# Substitutions in an antibody Fv against a Burkholderia killing trait domain-containing protein

Target, the killing trait domain-containing protein from Burkholderia: MSITNAQIQGIAAPRPLVEALEALNSSTLTADAIAQLQVSTEEKNAMLAVLNSTATRVGINSMSISLPVKSVLLAIAGV

Starting Fv, with heavy (HC) and light (LC) chains each numbered sequentially: VH: QVQLVQSGAEVKKPGASVKVSCKASGYTLTDHFMHWVRQAPGQGLEWIGEFHPQYDDTNYNEKFKSKATMTVDTSTNTAYMELSSLRSEDTAVYYCASEVLLRGGELEEYWGQGTLVTVSS VL: DIQMTQSPSSLSASVGDRVTITCSASSSVSLVYWYQQKPGKAPKLLIYDVSNLQSGVPSRFSGSGSGTDYTFTISSLQPEDIATYYCQQAFYKPKTFGQGTKVEIK

In silico complex, binder last:
Amino acid sequence: MSITNAQIQGIAAPRPLVEALEALNSSTLTADAIAQLQVSTEEKNAMLAVLNSTATRVGINSMSISLPVKSVLLAIAGV
Amino acid sequence: QVQLVQSGAEVKKPGASVKVSCKASGYTLTDHFMHWVRQAPGQGLEWIGEFHPQYDDTNYNEKFKSKATMTVDTSTNTAYMELSSLRSEDTAVYYCASEVLLRGGELEEYWGQGTLVTVSS
Amino acid sequence: DIQMTQSPSSLSASVGDRVTITCSASSSVSLVYWYQQKPGKAPKLLIYDVSNLQSGVPSRFSGSGSGTDYTFTISSLQPEDIATYYCQQAFYKPKTFGQGTKVEIK
């Protein structure tokens, strides 16, 4: 694994995003749970792309998502 | 045009409190982080913390957790930082700054002009 | 907390010289920003995410690095580049600045 939940816990991001990223990294986040998160549409779309194994480096980097969150999403996706 | 305008300089005695304002124009604060940074005279930059109004979530530097309180009034598009129990070592210029994430993944960062807070007896 | 250590603390160089400033993190970080601060002014972001130039920043400024070791370069120093430069790690909380490097023209 290229990133640990301990590392995710420490990133400079809002707590709801940190918790969602930890769940995504642990493979416990479902599409239904993502839909109900109180986060931006772009953040949800990025998490869904990672969940569905459709994320690309170019795709994530072009989104309006904070840089710590992008870095974690890329690490989880292995792209 | 994005602009952050801070309240004017303050002179306080030890033990007092001060509230610094940071009014945003050209964008809405609710979708973006507001960061606070201080700089003591002749010294480097020190990150105080960040607040994101949409998530109602604050990340404080632990050094400042009992000193600073960051809030946003969305109706006036204004961020605030209150400093309590002021000491002479809190004398500094205090800056607000905002990160705005643009389409295509670009980042813009805007800074207020700074607010000098002087604490002396 | 991640400590960011800049080197040198100050330097003096001639117009046209190549200037290099280093920033060392106490443990691995993923995001490093570089700021310019002129006297009496707020800091200005020059480089975000290690190597990305902010819009409107001259191409003589560049950044590189990974892990714990980061470098900021001015390829040809200009008179208007007199300032103090700061690195910042922006990945982990608290975000932390380096101590700064004062750049002067000799």

All structures and binding effects described here are computed predictions that would need testing by experiment.

1. The first design combines HC Y55L with LC Y92N/K95I. In the starting template, HC Y55 lies against target P14, L17 and V39 and hydrogen-bonds to E43, LC Y92 covers target Q7, G10 and I11, and LC K95 meets target A12. Predicted affinity decreases sharply. No reliable pose emerges, so the new contacts are unknown. Losing both tyrosine rings is a plausible cause, but no single substitution can be blamed.

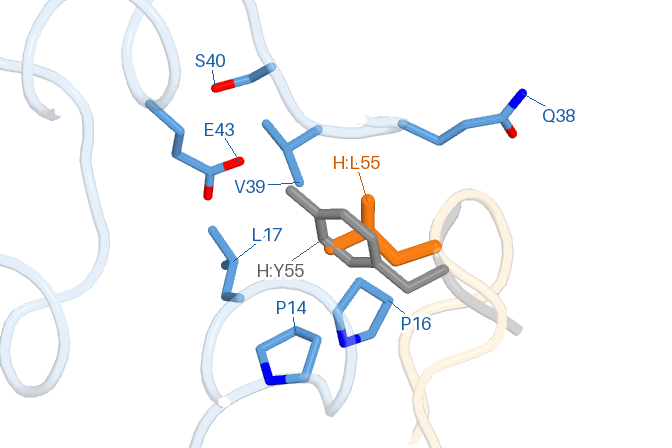
HC Y55L, laid onto the template's pose, with the old side chain in gray, the new one in orange and target residues including P14, L17, V39 and E43 in blue. These views use one predicted model apiece and draw its polar contacts as dashes; a bond that most other predictions lack is treated as absent in the text.

2. LC F91L replaces a CDR-L3 phenylalanine that contacts target I11, P68, S71 and V72 and shares a backbone hydrogen bond with target A12. The design ranks better and becomes the template. Leucine keeps I11, P68 and the hydrogen bond while giving up S71 and V72. Elsewhere, HC H52 gains contact with target P14 as HC D57 loses it, and HC L107 leaves target L67. The smaller side chain may fit more comfortably between I11 and P68.

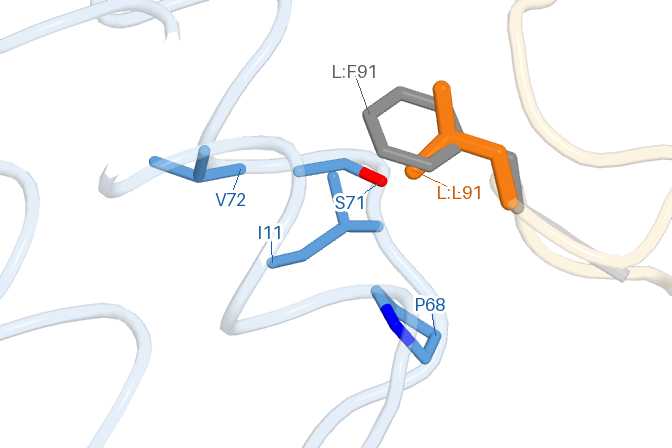
LC F91L beside target I11, P68, S71 and V72.

3. In the same loop, LC K93I alters a lysine that rests on target A12 and bonds, backbone to backbone, with G10. The ranking is essentially unchanged, and the template keeps lysine. Isoleucine preserves both interactions and adds target I11, while HC D57 and HC N59 gain contacts with target R15. These additions bring no evident benefit.

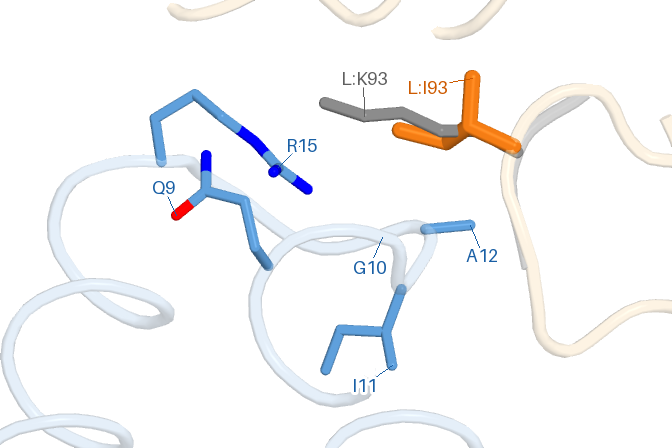
LC K93I with target G10, I11, A12 and R15.

4. LC A90T enlarges a CDR-L3 alanine that only grazes target A12 and P68. This design ranks worse and is set aside. Threonine engages the target no more closely, but other contacts shift: HC H52 loses target P14 and HC Y55 loses target L17, while HC L107 regains target L67 and LC S30 bonds to target S71. The branched side chain may act indirectly, by changing how the loops sit.

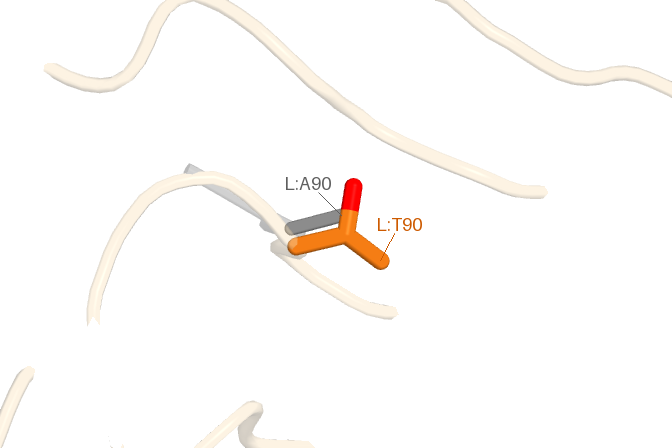
LC A90T, with no target residue near enough to be drawn.

5. The framework substitution LC Y48M removes a tyrosine in marginal contact with target L67. A large decrease in predicted affinity follows, so tyrosine stays. Methionine actually makes fuller contact with L67, although HC H52 loses target P14. The contacts do not explain so large an effect; the ring may help support the neighbouring loops.

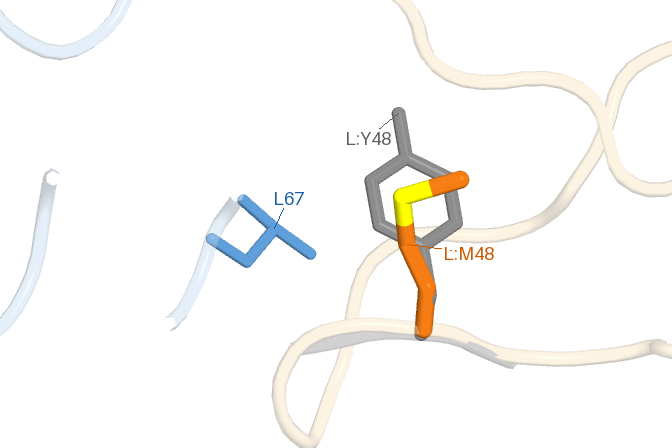
LC Y48M next to target L67.

6. HC D57Q is combined with LC V50T/K93I. HC D57 hydrogen-bonds to the backbone of target R15, LC V50 in CDR-L2 has no persistent target contact, and LC K93 engages target G10 and A12. The combination ranks far worse and is dropped. Its binding mode cannot be modelled with confidence. Since LC K93I alone is neutral on this template, suspicion falls on the other two substitutions, singly or together.

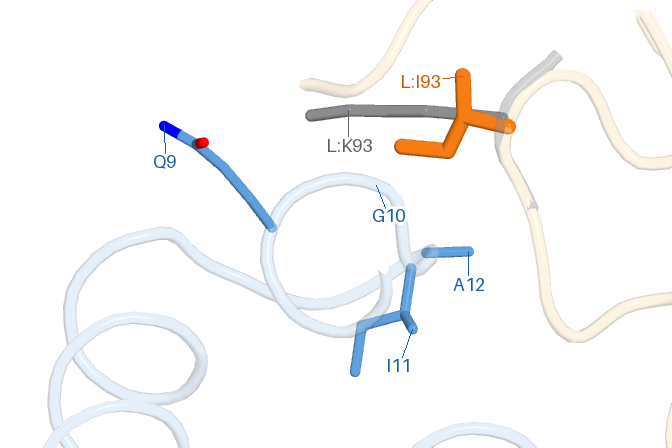
LC K93I alongside target Q9, G10, I11 and A12.

7. HC F33I exchanges a CDR-H1 ring that lies against target P14 and S66 for a branched aliphatic group. Predicted affinity increases, and the substitution joins LC F91L in the template. Isoleucine merely brushes S66, but HC D57 returns to target P14 and HC L107 to target L67. Hydrogen bonds from HC D57 to target R15 and from HC G104 to target S62 disappear. Less bulk here may let the surrounding loops settle, though the mixed contact changes leave this uncertain.

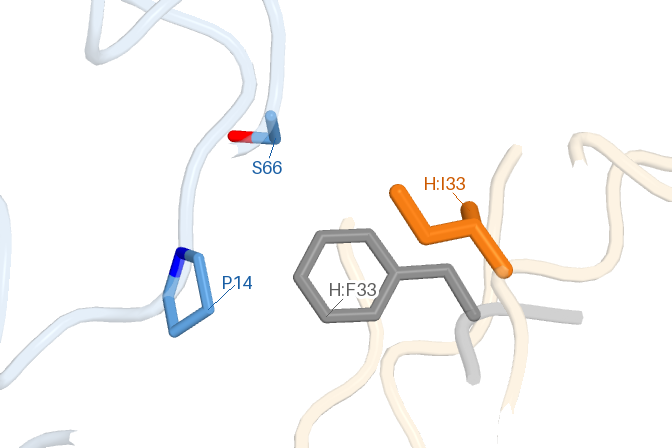
HC F33I near target P14 and S66.

8. LC S30N/Y33F/K93I changes CDR-L1 and CDR-L3 together. LC S30 lightly touches target S71, LC Y33 rests on target L67, and LC K93 meets target G10 and A12. The design ranks better, and all three substitutions enter the template. LC N30 has no lasting contact, LC F33 keeps L67, and LC I93 adds target I11. HC E50 also reaches target A12, and HC D57 recovers its bond to target R15. More hydrophobic side chains plausibly suit L67 and I11, but the credit cannot be assigned, particularly as LC K93I was neutral in design 3.

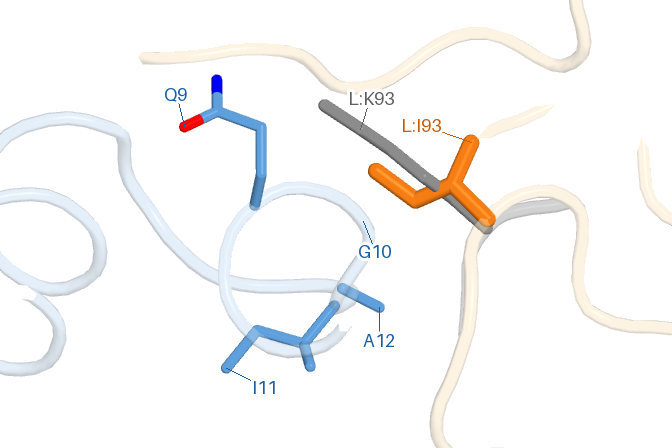
LC K93I against the target segment from Q9 to A12.

9. HC D57E accompanies LC L91F/Y92M. In the template, HC D57 contacts target P14 and the R15 backbone, LC L91 engages target I11, A12 and P68, and LC Y92 spans target Q7, G10 and I11. Predicted affinity decreases, leaving the template as it is. HC E57 keeps the hydrogen bond and LC F91 again reaches target S71 and V72, but LC M92 loses Q7 and HC E50 loses A12. The result agrees with the earlier preference for leucine at LC 91, although either other substitution could contribute.

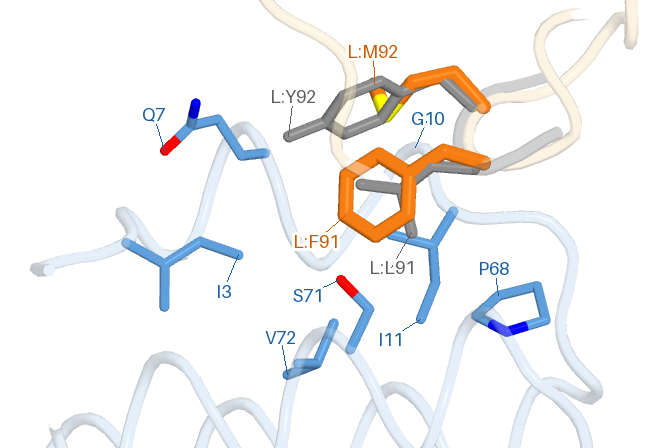
LC L91F/Y92M with target Q7, G10, I11, P68, S71 and V72.

10. HC Y55R puts a positive charge in CDR-H2, where tyrosine lies against target P14 and V39 and hydrogen-bonds to E43. The design ranks worse and is not kept. Arginine forms a salt bridge with E43 and retains P14, but no longer contacts V39. The charge pair apparently fails to compensate for the ring, which offers a broad nonpolar face as well as a hydroxyl for E43.

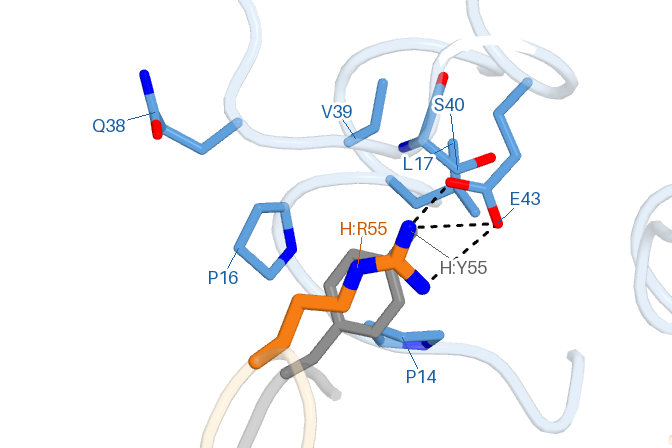
HC Y55R among target P14, L17, V39 and E43.

11. HC Y55D is paired with LC Y92L/I93K. These replace the HC tyrosine at target P14, V39 and E43, the LC tyrosine at target Q7, G10 and I11, and the LC isoleucine along target G10 to A12. Predicted affinity decreases greatly, and the template stands. HC D55 keeps P14 but loses V39 and places a negative charge near E43, while LC L92 loses Q7 and LC K93 loses I11. Charge repulsion probably compounds the reduced packing, but the effects are not separated.

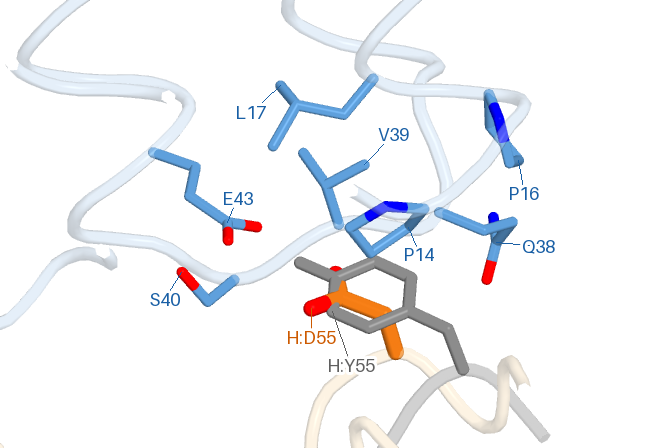
HC Y55D facing target P14, V39, E43 and their neighbours.

12. HC G105K comes with LC L31Y/I93L. HC G105 in CDR-H3 shares a backbone hydrogen bond with target S62, LC L31 sits on target L67 and P68, and LC I93 follows target G10 to A12. The design ranks far worse and is discarded. HC K105 contacts target N61, and the S62 bond passes to HC G104. LC Y31 extends to target S71, HC L107 loses target L67, and HC E50 loses target A12. Because LC L93 preserves the isoleucine's contacts, added bulk at the other two positions is the likelier cause.

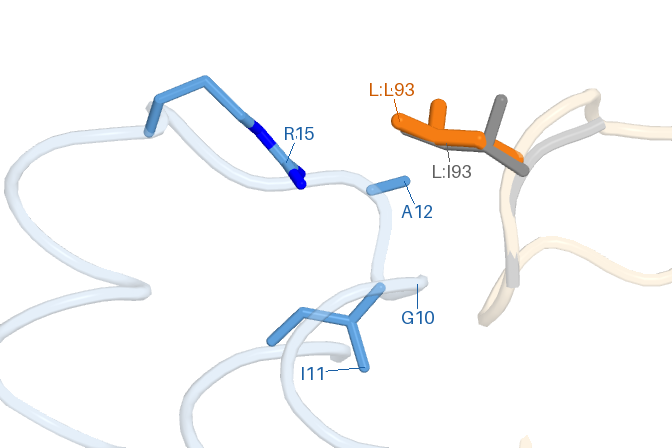
LC I93L beside target G10, I11, A12 and R15.

13. LC L91P replaces the leucine that bridges target I11 and P68 and bonds through its backbone to A12. Predicted affinity decreases steeply, so leucine is retained. Proline keeps P68 and the hydrogen bond but loses I11, and its ring may also constrain the loop. Taken with design 2, this suggests an optimum size: leucine reaches both hydrophobic partners without the bulk of phenylalanine.

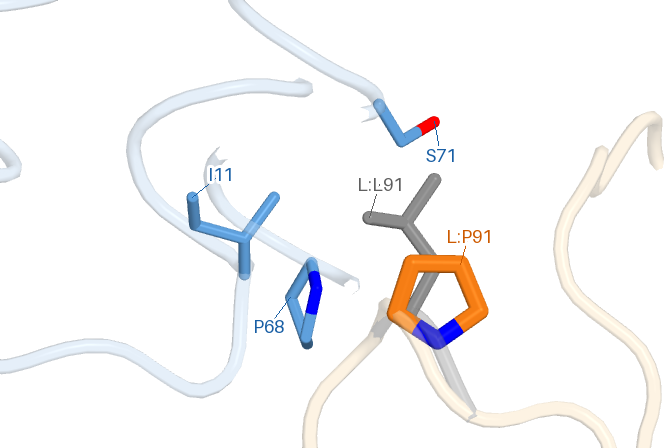
LC L91P near target I11, P68 and S71.

14. HC G104S adds a small polar side chain to a CDR-H3 glycine that skims target N61 and S62. The design ranks about level with the template, which is kept. Serine remains peripheral, while the HC G105 backbone trades its bond with target S62 for one with target K70. This edge of the interface seems to tolerate small rearrangements.

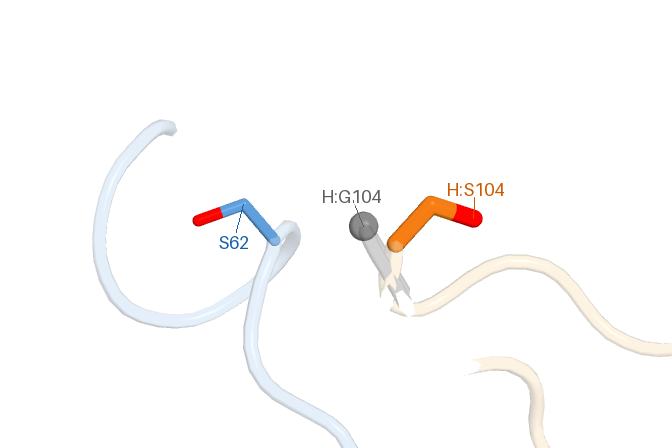
HC G104S next to target S62.

15. HC L101V shortens a CDR-H3 side chain lying on target I65 and S66. Predicted affinity holds roughly steady, and the substitution is not adopted. Valine contacts target S64 and I65, and the backbones of HC R103 and HC G104 gain hydrogen bonds to target S64 and S62, respectively. These gains may offset the loss of S66.

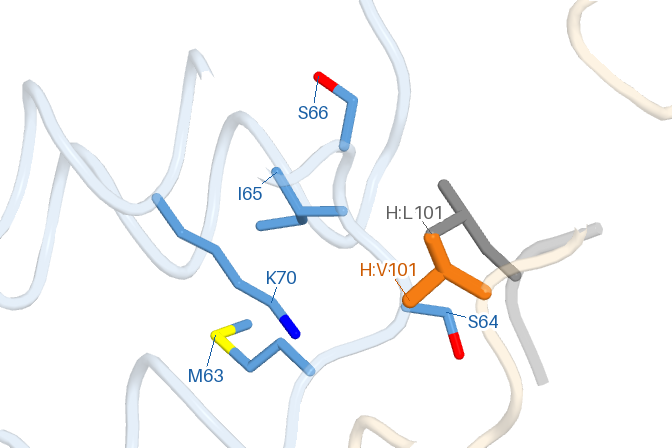
HC L101V with target S64, I65 and S66.

16. HC L101Q puts a polar amide in place of the same leucine at target I65 and S66. The ranking shows no clear change, and the template again keeps leucine. Like valine, glutamine lies against target S64 and I65. This serine-rich target loop appears to accept either a polar or an aliphatic neighbour.

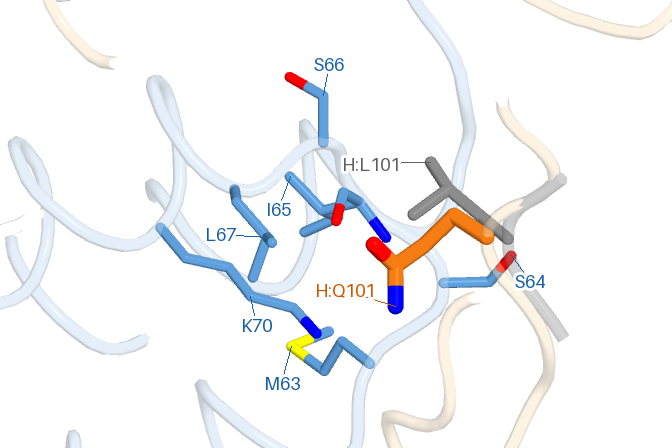
HC L101Q along target M63 to L67, with K70.

17. HC H52D is combined with LC Y92L/K95Y. HC H52 contacts target P14, LC Y92 covers target Q7, G10 and I11, and LC K95 rests on target A12. The design ranks worse and is not carried forward. HC D52 makes no stable target contact, LC L92 loses I11, and LC Y95 only brushes target A12 and P68. HC D57 also releases target P14 and R15, and HC E50 leaves A12. New CDR-L1 contacts with target M1 and Q7 apparently cannot repay these losses, whose individual causes remain unresolved.

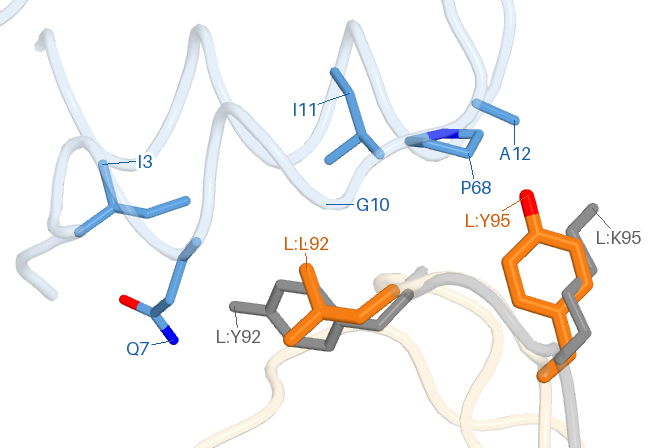
LC Y92L/K95Y with target Q7, G10, I11, A12 and P68.

The best design overall is design 8, which carries HC F33I and LC S30N/Y33F/F91L/K93I. It ranks far better than the starting Fv, and its interface is predicted with confidence.

Final sequence: VH: QVQLVQSGAEVKKPGASVKVSCKASGYTLTDHIMHWVRQAPGQGLEWIGEFHPQYDDTNYNEKFKSKATMTVDTSTNTAYMELSSLRSEDTAVYYCASEVLLRGGELEEYWGQGTLVTVSS VL: DIQMTQSPSSLSASVGDRVTITCSASSSVNLVFWYQQKPGKAPKLLIYDVSNLQSGVPSRFSGSGSGTDYTFTISSLQPEDIATYYCQQALYIPKTFGQGTKVEIK

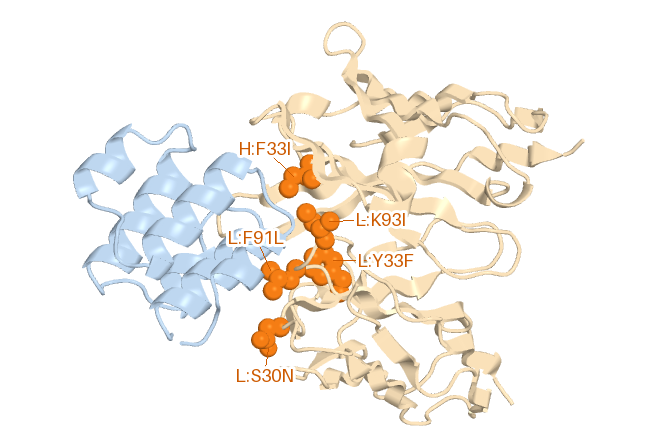
The whole final complex, with the target in pale blue, the binder in pale orange and side chains that differ from the start as orange spheres.

The predictions favor a binder that holds two target stretches, G10 to R15 and S62 to P68, through backbone hydrogen bonds and moderately sized hydrophobic side chains. LC 91 links these stretches at target I11 and P68, where leucine ranks above phenylalanine and proline. Isoleucine likewise ranks above phenylalanine at HC 33. LC L31, LC F33 and HC L107 surround target L67, and LC I93 lies along target I11 and A12, although LC F33 and LC I93 show a benefit only as part of a combination.

At HC 55 the predictions favor tyrosine, which serves target P14, V39 and E43 at once. HC H52, HC D57, HC G105, LC Y92 and LC K95 also appear worth keeping, on the weaker evidence of combined substitutions. HC 101 accepts valine or glutamine, and HC 104 accepts serine. The predictions argue against a charge at HC 55, proline at LC 91, threonine at LC 90 and methionine at LC 48. The last two show that a residue with little target contact can still matter to predicted affinity.